Side-chain preferences of a nanobody modelled against an OsmC family protein

The surface covered by the nanobody (VHH) on this OsmC family protein from Acinetobacter baumannii was largely helical, with a strand and nearby loops contributing the remainder. All structures and binding outcomes described here were computed rather than measured.

Target sequence: MVNTAQAQSTSTPYRVTLTDPSGHQWFADEPTDKGGQDTAPNPVQLLLSALGACTTITLEMYANHKGIKIEHVQVDLALNPNGDPEAGQNNIERKITLKGEFTEDQHKRLLCTRQISQNPYPIRVLPS

Starting nanobody sequence: EVQLVESGGGLVQAGGSLRLSCVASGIDIDFHILAWYRQPPGNERDWVATIDFLLTDYADSVKGRFTVSRDNAKNTLYLQMNSLEPEDTATYYCWDWMYEIWGQGTLVTVSS

Predicted complex (target, then binder):
């Protein structure tokens, strides 16, 4: 019902065990130049991955709702790829690559709206 | 059946605050891309704000004054509007990207 997660330190500095109520387990760490062991994604990468997973699943749910067959969805994400933003803000670049049989309107619907992108520049649409 | 119902509109003086609600039924908004739009009297419907997972985005005219949020327990989308100006007078609509549906709207009137 409520979405929850737990993070627990381990005996290894910066390596963190993450769990959910269903018993799934995953991990966080830091790169070695920041004192970690580079055994798992860092916290920023986990955040970006959560957004990527949400975007992928949302597109799959939409396609299923509309009877559209998507063969492949890829979401590439970067935090502040063009440098530091204004204080208290962050820019996430999200690039969505779709493969499948889509009309031009379906491609536009899936890719190019303010509702999907935090970057004002167009999302790159690759030929399917 | 999927439905969106806006509420919380009303008359408010310039400089005041108002919180709009959009209650969803038939969907779990936790995964949905949701937005607020507004239609000033005699004008086209304009985009105001979007929430996508944990990310939010705003039209320049409302940035810093308006905040979009959602409450999963209440299946409700909110728009907190602060420092209201007469130019904010409009009917406000919530919109669901996945289902391509609109609510019926709630009127906000900001007086001088």
């Amino acid at each position: 019902m409520v979405n929850t997660a737990q993070a627990q330190s381990t005996s290894t500095p910066y390596r963190v065990t993450l769990t959910d109520p269903s018993g799934h387990q995953w991990f966080a760490d830091e790169p070695t130049d920041k004192g970690g062991q580079d055994t798992a994604p860092n916290p920023v990468q986990l955040l970006l991955s959560a957004l990527g997973a949400c975007t992928t699943i949302t597109l799959e749910m939409y396609a299923n709702h509309k009877g559209i067959k998507i063969e492949h969805v890829q979401v590439d994400l970067a935090l502040n790829p063009n440098g530091d933003p204004e204080a208290g803000q962050n820019n996430i670049e999200r690039k969505i690559t779709l493969k499948g049989e889509f009309t031009e309107d379906q491609h536009k619907r899936l890719l190019c709206t303010r509702q999907i992108s935090q970057n004002p520049y167009p999302i790159r649409v690759l030929p399917s | 059946e999927v439905q969106l119902v806006e509420s919380g509109g009303g008359l408010v003086q310039a400089g005041g605050s108002l919180r709009l609600s959009c209650v969803a039924s038939g969907i779990d908004i936790d995964f949905h891309i949701l937005a607020w739009y507004r239609q000033p009297p005699g004008n086209e419907r304009d985009w105001v704000a979007t929430i996508d997972f944990l990310l939010t985005d705003y039209a320049d005219s409302v940035k810093g004054r308006f905040t979009v949020s959602r409450d999963n327990a209440k299946n409700t989308l909110y728009l907190q509007m602060n420092s209201l100006e007469p130019e904010d007078t409009a009917t406000y609509y919530c919109w669901d990207w996945m289902y391509e549906i609109w609510g019926q709207g709630t009127l906000v009137t900001v007086s001088s």

Numbering runs sequentially along each chain, without an antibody numbering scheme. In the starting model, the binder's CDR2 lay against target residues A50, L51, C54, I92 and R94, while CDR3 covered T58, M61, Y62, H65, K66, R109 and L110. Binder D30 hydrogen-bonded to target N3, and framework W47 rested on target R114. Each candidate was made from, and compared with, the best design so far, termed the template. All mutations were in the binder.

1. The first candidate combined F53S and T56S in CDR2. F53 had packed against target A50, L51 and C54, whereas T56 only grazed target Q118. The pair was predicted to be unfavorable for binding. No reliable binding mode emerged, plausibly because serine was too small and polar to cover the nonpolar patch beneath F53.

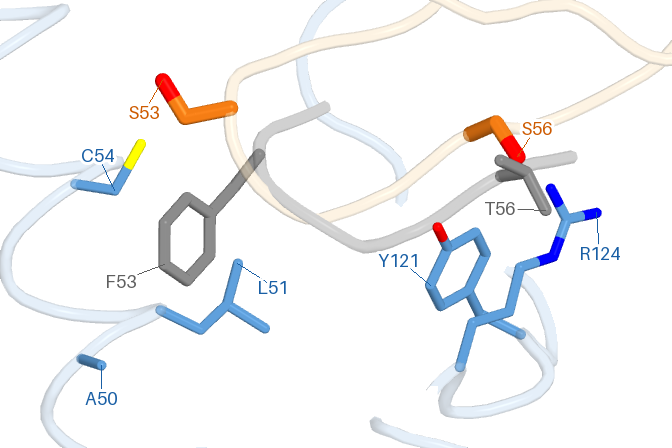
F53S and T56S near target A50, L51 and C54, with old side chains gray, new ones orange and target residues blue. Here and below, any dashes link polar atoms that lie close in one sampled model; some don't hold up in repeat predictions, and the text doesn't count them.

2. I33V in CDR1 was joined by T50V and D57I in CDR2. I33 had no persistent partner, while T50 and D57 brushed target R114 and S117, respectively. The candidate showed a predicted loss in affinity relative to the template. It could not be placed with confidence, a result that such marginal contacts did not explain.

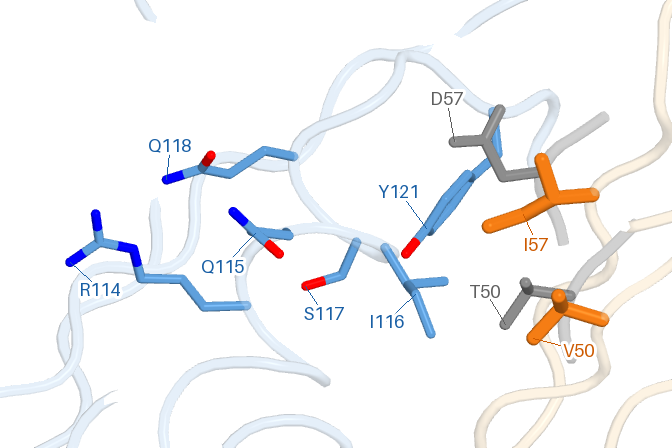
D57I and T50V beside the target stretch from R114 to Q118.

3. F53Y added a hydroxyl to the ring on target A50, L51 and C54, and W95L replaced a CDR3 residue with no regular target contact. Predicted binding deteriorated. The orientation became uncertain; the hydroxyl may have suited the nonpolar patch poorly, or W95 may have supported its own loop.

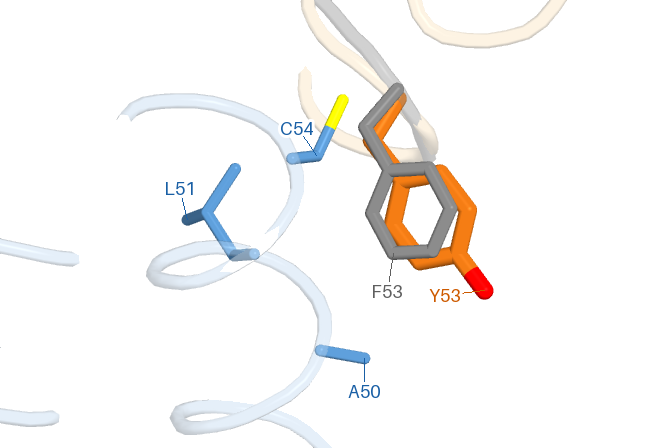
F53Y with target A50, L51 and C54.

4. D52P and L55V altered CDR2, where D52 had formed a salt bridge with target R94 and L55 had packed against target L51 and I92. Computed affinity decreased sharply relative to the template. No dependable complex was obtained. Proline removed the charge and restricted the backbone, while valine shortened a hydrophobic contact, and either could have been responsible.

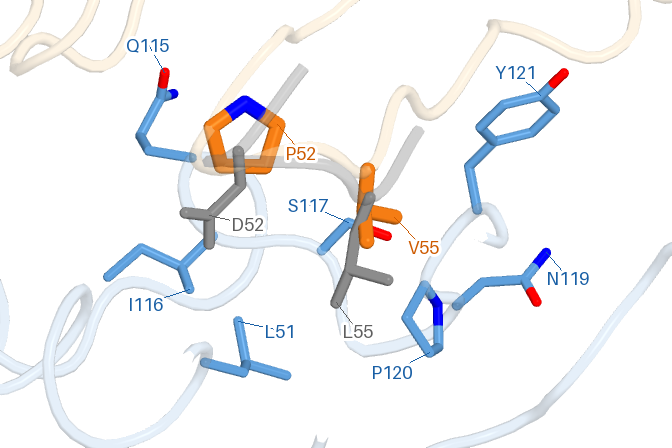
L55V and D52P with target L51 and the stretch around I116 and Y121.

5. F53I was paired with W97Y. F53 had covered the target's A50, L51 and C54 patch; W97, in CDR3, had packed on target T58, Y62, R109 and L110 and made a backbone hydrogen bond to R109. The predicted verdict was strongly unfavorable. The model gave no trustworthy placement, perhaps because two central aromatic side chains had been made smaller at once.

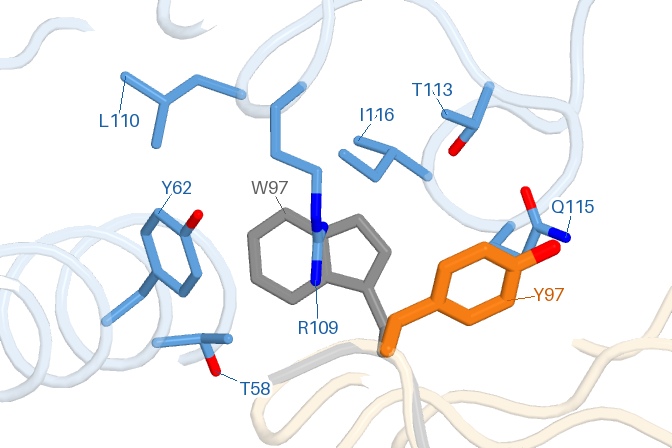
W97Y, laid onto the earlier design's pose, among target residues including T58, Y62, R109 and L110.

6. I33F enlarged a residue lacking a stable partner, and D52N neutralized the aspartate paired with target R94. These mutations were computed to be unfavorable for binding. The binding mode was again unresolved. Asparagine's inability to form a salt bridge offered a likely reason, although crowding by phenylalanine could not be excluded.

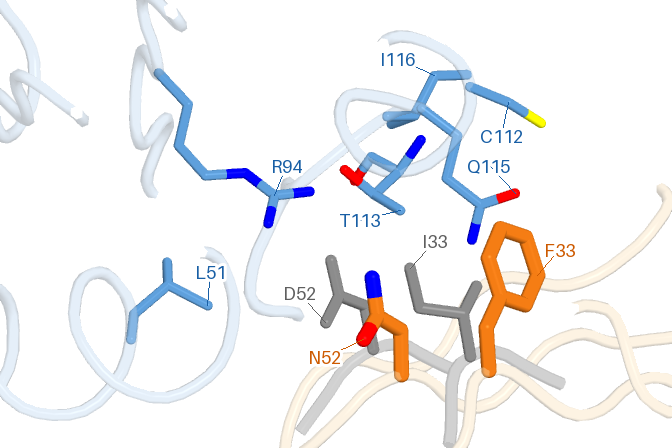
D52N and I33F with target residues including L51, R94 and I116.

7. F53Y was next combined with L55E, changing the residues on target A50, L51 and C54 and on target L51 and I92, respectively. A large loss in affinity relative to the template was predicted. No credible arrangement was found. The loss exceeded that of candidate 3, which shared F53Y, suggesting that a carboxylate was poorly tolerated against leucine and isoleucine.

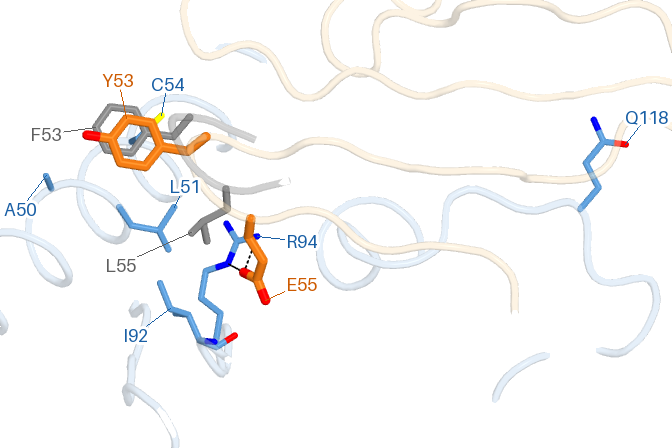
L55E and F53Y with target A50, L51, C54, I92 and R94.

8. H32L, T56M and M98V changed one residue in each CDR. H32 had no consistent contact, T56 skimmed target Q118, and M98 packed on target M61 and Y62. Modelled binding improved, and this candidate became the template. V98 retained M61, while L32 and M56 lightly touched target M61 and N119, respectively. Binder F31 and L55 gained packing on target I57 and I123, respectively, although the W47 contact with target R114 and the E100 hydrogen bond to target Y62 disappeared. The added hydrophobic packing may have outweighed these losses, but no single mutation could be credited.

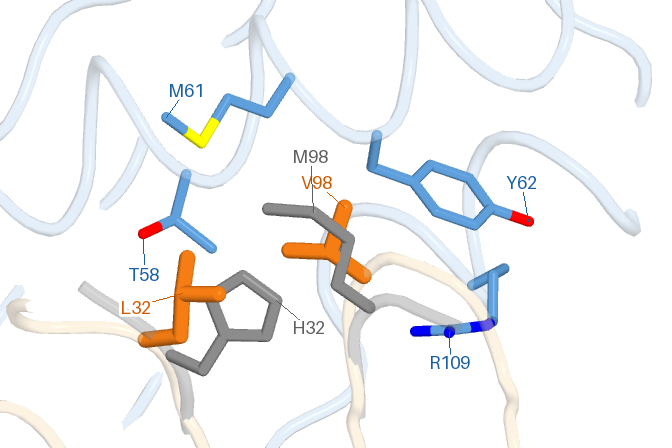
M98V and H32L with target T58, M61, Y62 and R109.

9. F53W enlarged the ring on target A50, L51 and C54. It was accompanied by E100D, shortening a CDR3 glutamate that had formed salt bridges with target K66 and R109. Predicted affinity decreased against the template. W53 covered the same patch, but D100 kept only R109. Binder F31 gained a backbone hydrogen bond to target T58 and binder L54 reached target Y121, yet the packing on target I57 and I123 was lost, possibly a net cost.

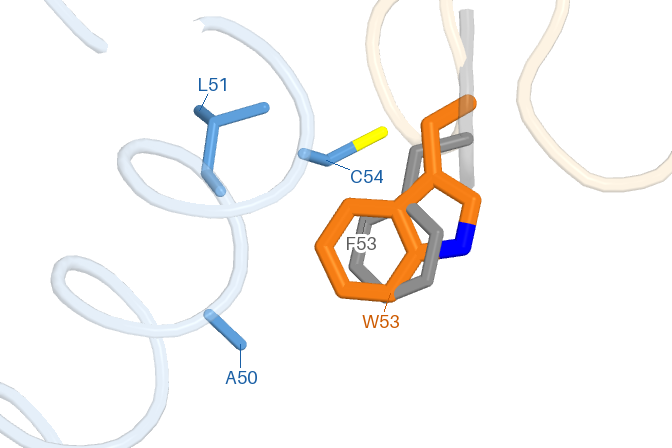
F53W with target A50, L51 and C54.

10. F53W, on the same patch, was combined with D57N, at an aspartate that loosely bordered target Q115 to Q118. The computed verdict was unfavorable. W53 preserved the contacts of phenylalanine, and N57 merely brushed target S117. Binder F31 again bonded to target T58 while the packing on target I57 and I123 vanished, suggesting that the larger ring disturbed its neighbours in this template.

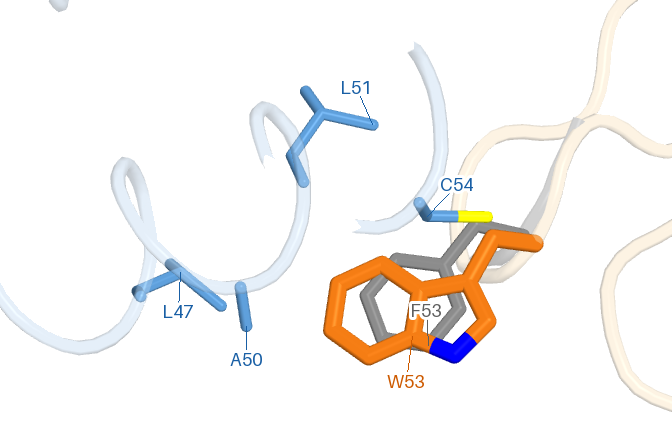
F53W with target L47, A50, L51 and C54.

11. F53W, D57N and E100D were then applied together, at the residues facing the target's nonpolar patch, its Q115 to Q118 stretch, and K66 and R109, respectively. The combination was predicted to be unfavorable for binding. W53 held its patch, and N57 packed on target N119 and hydrogen-bonded to its side chain and to the backbones of I116 and N119. However, D100 lost both salt bridges and binder F31 left target I57; the peripheral hydrogen bonds apparently did not compensate.

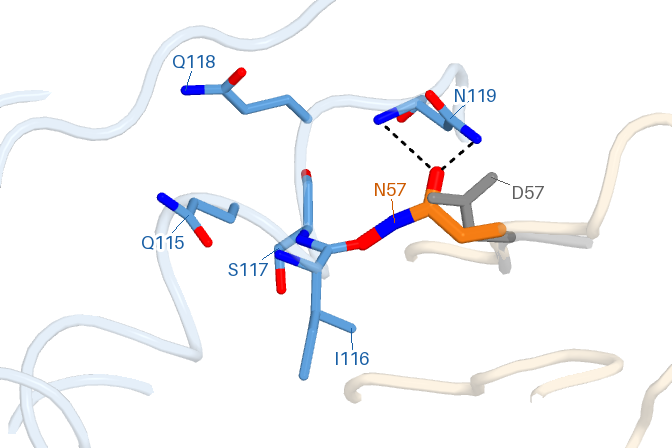
D57N beside the target stretch from Q115 to N119.

12. D57N was paired with E100L. D57 had lain at the edge of target Q115 to Q118, and E100 had paired with target K66 and R109. The model predicted a large loss in affinity relative to the template. The complex was no longer well defined. Because both earlier D57N candidates had retained a defined interface, replacing the acid at position 100 with an uncharged side chain was the likelier cause.

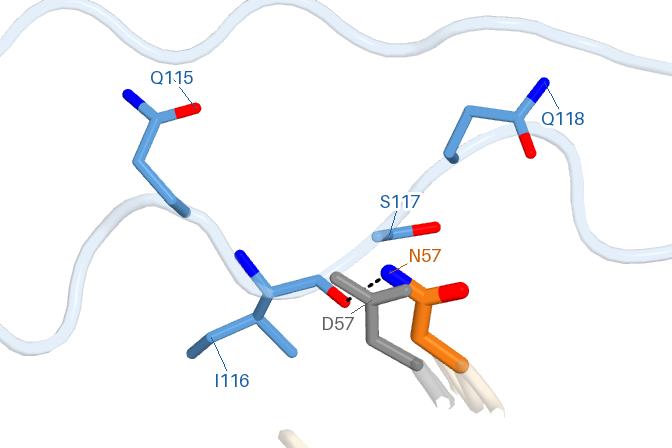
D57N beside the target stretch from Q115 to Q118.

13. T50V and M56W modified CDR2, where T50 now packed on target I116 and M56 grazed target N119. Computed binding deteriorated. W56 packed along target Q118, N119 and P120 and formed a backbone-to-backbone hydrogen bond with Q118, but V50 had no lasting contact and binder F31 lost target I57. Extra contact at the rim seemed, once more, insufficient to offset losses elsewhere.

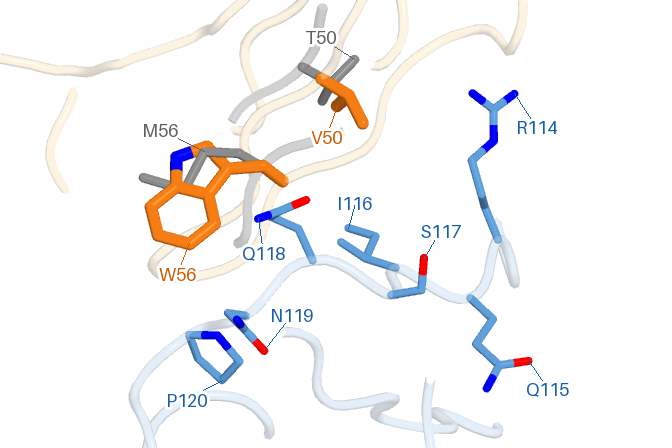
M56W and T50V beside the target stretch from R114 to P120.

14. I33P was combined with E100D. I33 had only just reached target T58, while E100 bridged target K66 and R109. Predicted affinity increased, and this candidate replaced the template. The binder shifted, with P33 packing on target T58 and R114 and D100 holding both salt bridges. Binder F31 gained target T58, D52 added a salt bridge to target R114, and W95 packed on target R109. Proline may have shaped CDR1 to favor this seating, which would explain why the shorter acid now reached both partners, although neither mutation was tested alone.

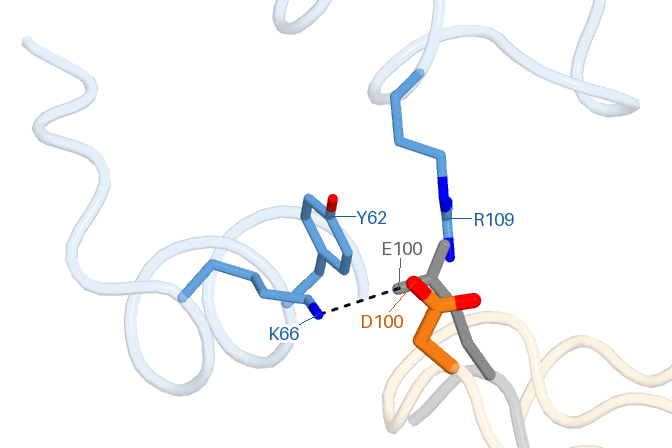
E100D with target Y62, K66 and R109.

15. This candidate carried F31L, D52E and W97R. F31 had packed on target C54, I57 and T58, and D52 had paired with target R94 and R114. W97 had contacted target L59, Y62, R109, L110 and R114, with hydrogen bonds to R109 and the backbone of C112. The predicted verdict was strongly unfavorable. No convincing placement remained. Arginine at position 97 would have traded a broad ring for a positive charge near target arginines, though the other mutations may also have contributed.

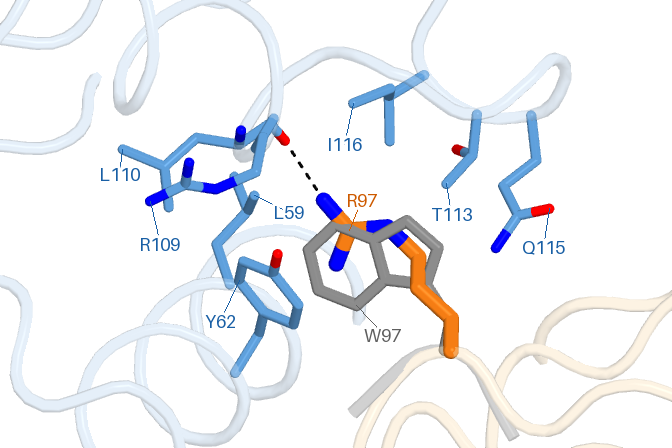
W97R among target residues including L59, Y62, R109 and L110.

16. L34Y changed a CDR1 residue with no sustained target contact, and F53W again enlarged the ring on target A50, L51 and C54. The pair was predicted to be favorable for binding and was carried forward as the template. W53 kept the same partners, and Y34 stayed out of steady contact. Binder W47, L55 and W95 gained packing on target T113, R94 and C112, respectively, while D30 lost its hydrogen bond to target N3 and W97 its packing on target R109. Given the losses in candidates 9 to 11, tryptophan's fit probably depended on the shifted seating or on an indirect effect of Y34.

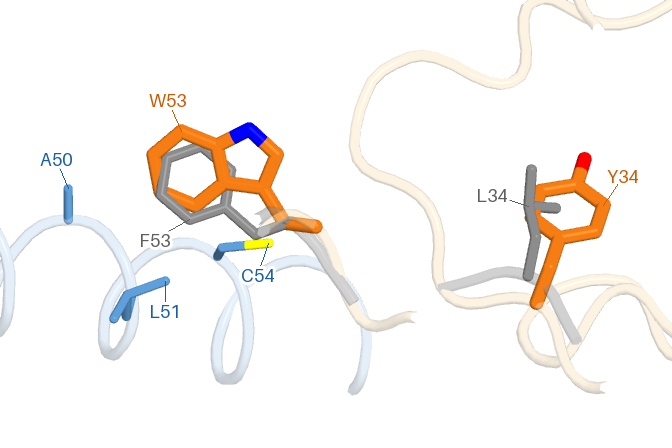
F53W and L34Y with target A50, L51 and C54.

17. D30L in CDR1 was paired with L55Y. D30 by now only brushed target N3, whereas L55 packed on target L51, I92 and R94. The candidate showed a large computed loss in affinity relative to the template. L30 found no stable partner, and Y55 instead contacted target Q115 and Y121, hydrogen-bonding to Q115. The binder moved: W97 regained target T58 and R109, but F31, P33 and W47 lost target T58, R114 and T113, respectively. Tyrosine may have been too bulky for the leucine site.

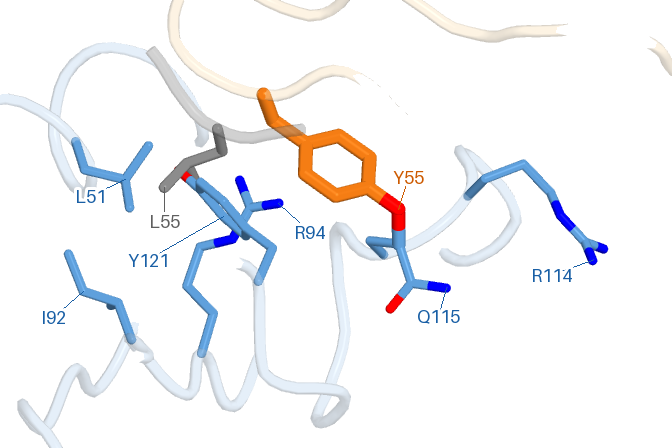
L55Y with target L51, I92, R94, R114, Q115 and Y121.

18. P33L replaced the proline on target T58 and R114, and Y99H replaced the CDR3 tyrosine on target H65. Predicted binding deteriorated markedly. H99 kept H65 and added a backbone hydrogen bond, but L33 made no persistent contact. As the binder shifted, L32 gained target M61 and W97 gained target T58 and R109, while F31 lost target C54, I57 and T58. This was consistent with proline having held CDR1 against the helical surface.

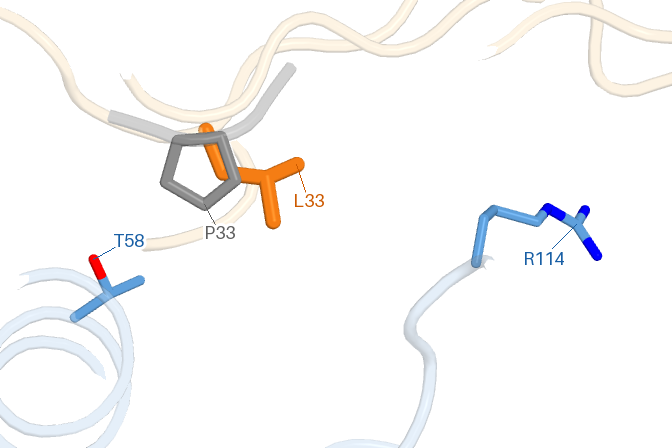
P33L with target T58 and R114.

The best design overall was candidate 16, carrying H32L, I33P, L34Y, F53W, T56M, M98V and E100D. Its interface was modelled with confidence, and its predicted binding was far better than that of the starting nanobody.

Final nanobody sequence: EVQLVESGGGLVQAGGSLRLSCVASGIDIDFLPYAWYRQPPGNERDWVATIDWLLMDYADSVKGRFTVSRDNAKNTLYLQMNSLEPEDTATYYCWDWVYDIWGQGTLVTVSS

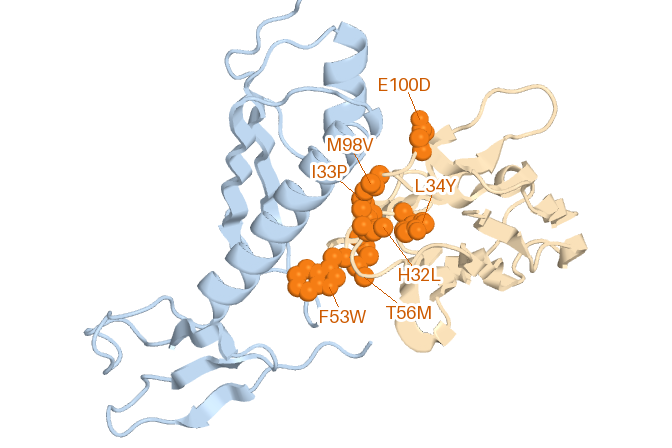
The final complex, with the target pale blue, the binder pale orange and side chains differing from the start as orange spheres.

Taken together, the predictions favored a hydrophobic, largely aromatic centre flanked by acidic residues, although the mutations were always tested in combination. Binder F31 covered target C54, I57, T58 and M61, apparently supported by P33. Position 53 suited phenylalanine or, in the later template, tryptophan over target A50, L51 and C54, and position 55 suited leucine against target L51, I92 and R94. In CDR3, W97 lay against target L59, Y62, L110 and R114, supported by W95 on R109 and C112, a compact V98 on T58 and M61, and Y99 on H65. The target's basic residues were best met by aspartates, with D52 facing R94 and R114, and D100 facing K66 and R109.

The predictions disfavored candidates that neutralized either acid, replaced W97, put a smaller residue or tyrosine at position 53, or substituted L55. They also disfavored those that gained rim contacts, at positions 56 and 57, while loosening the packing of F31 on the target's helical surface.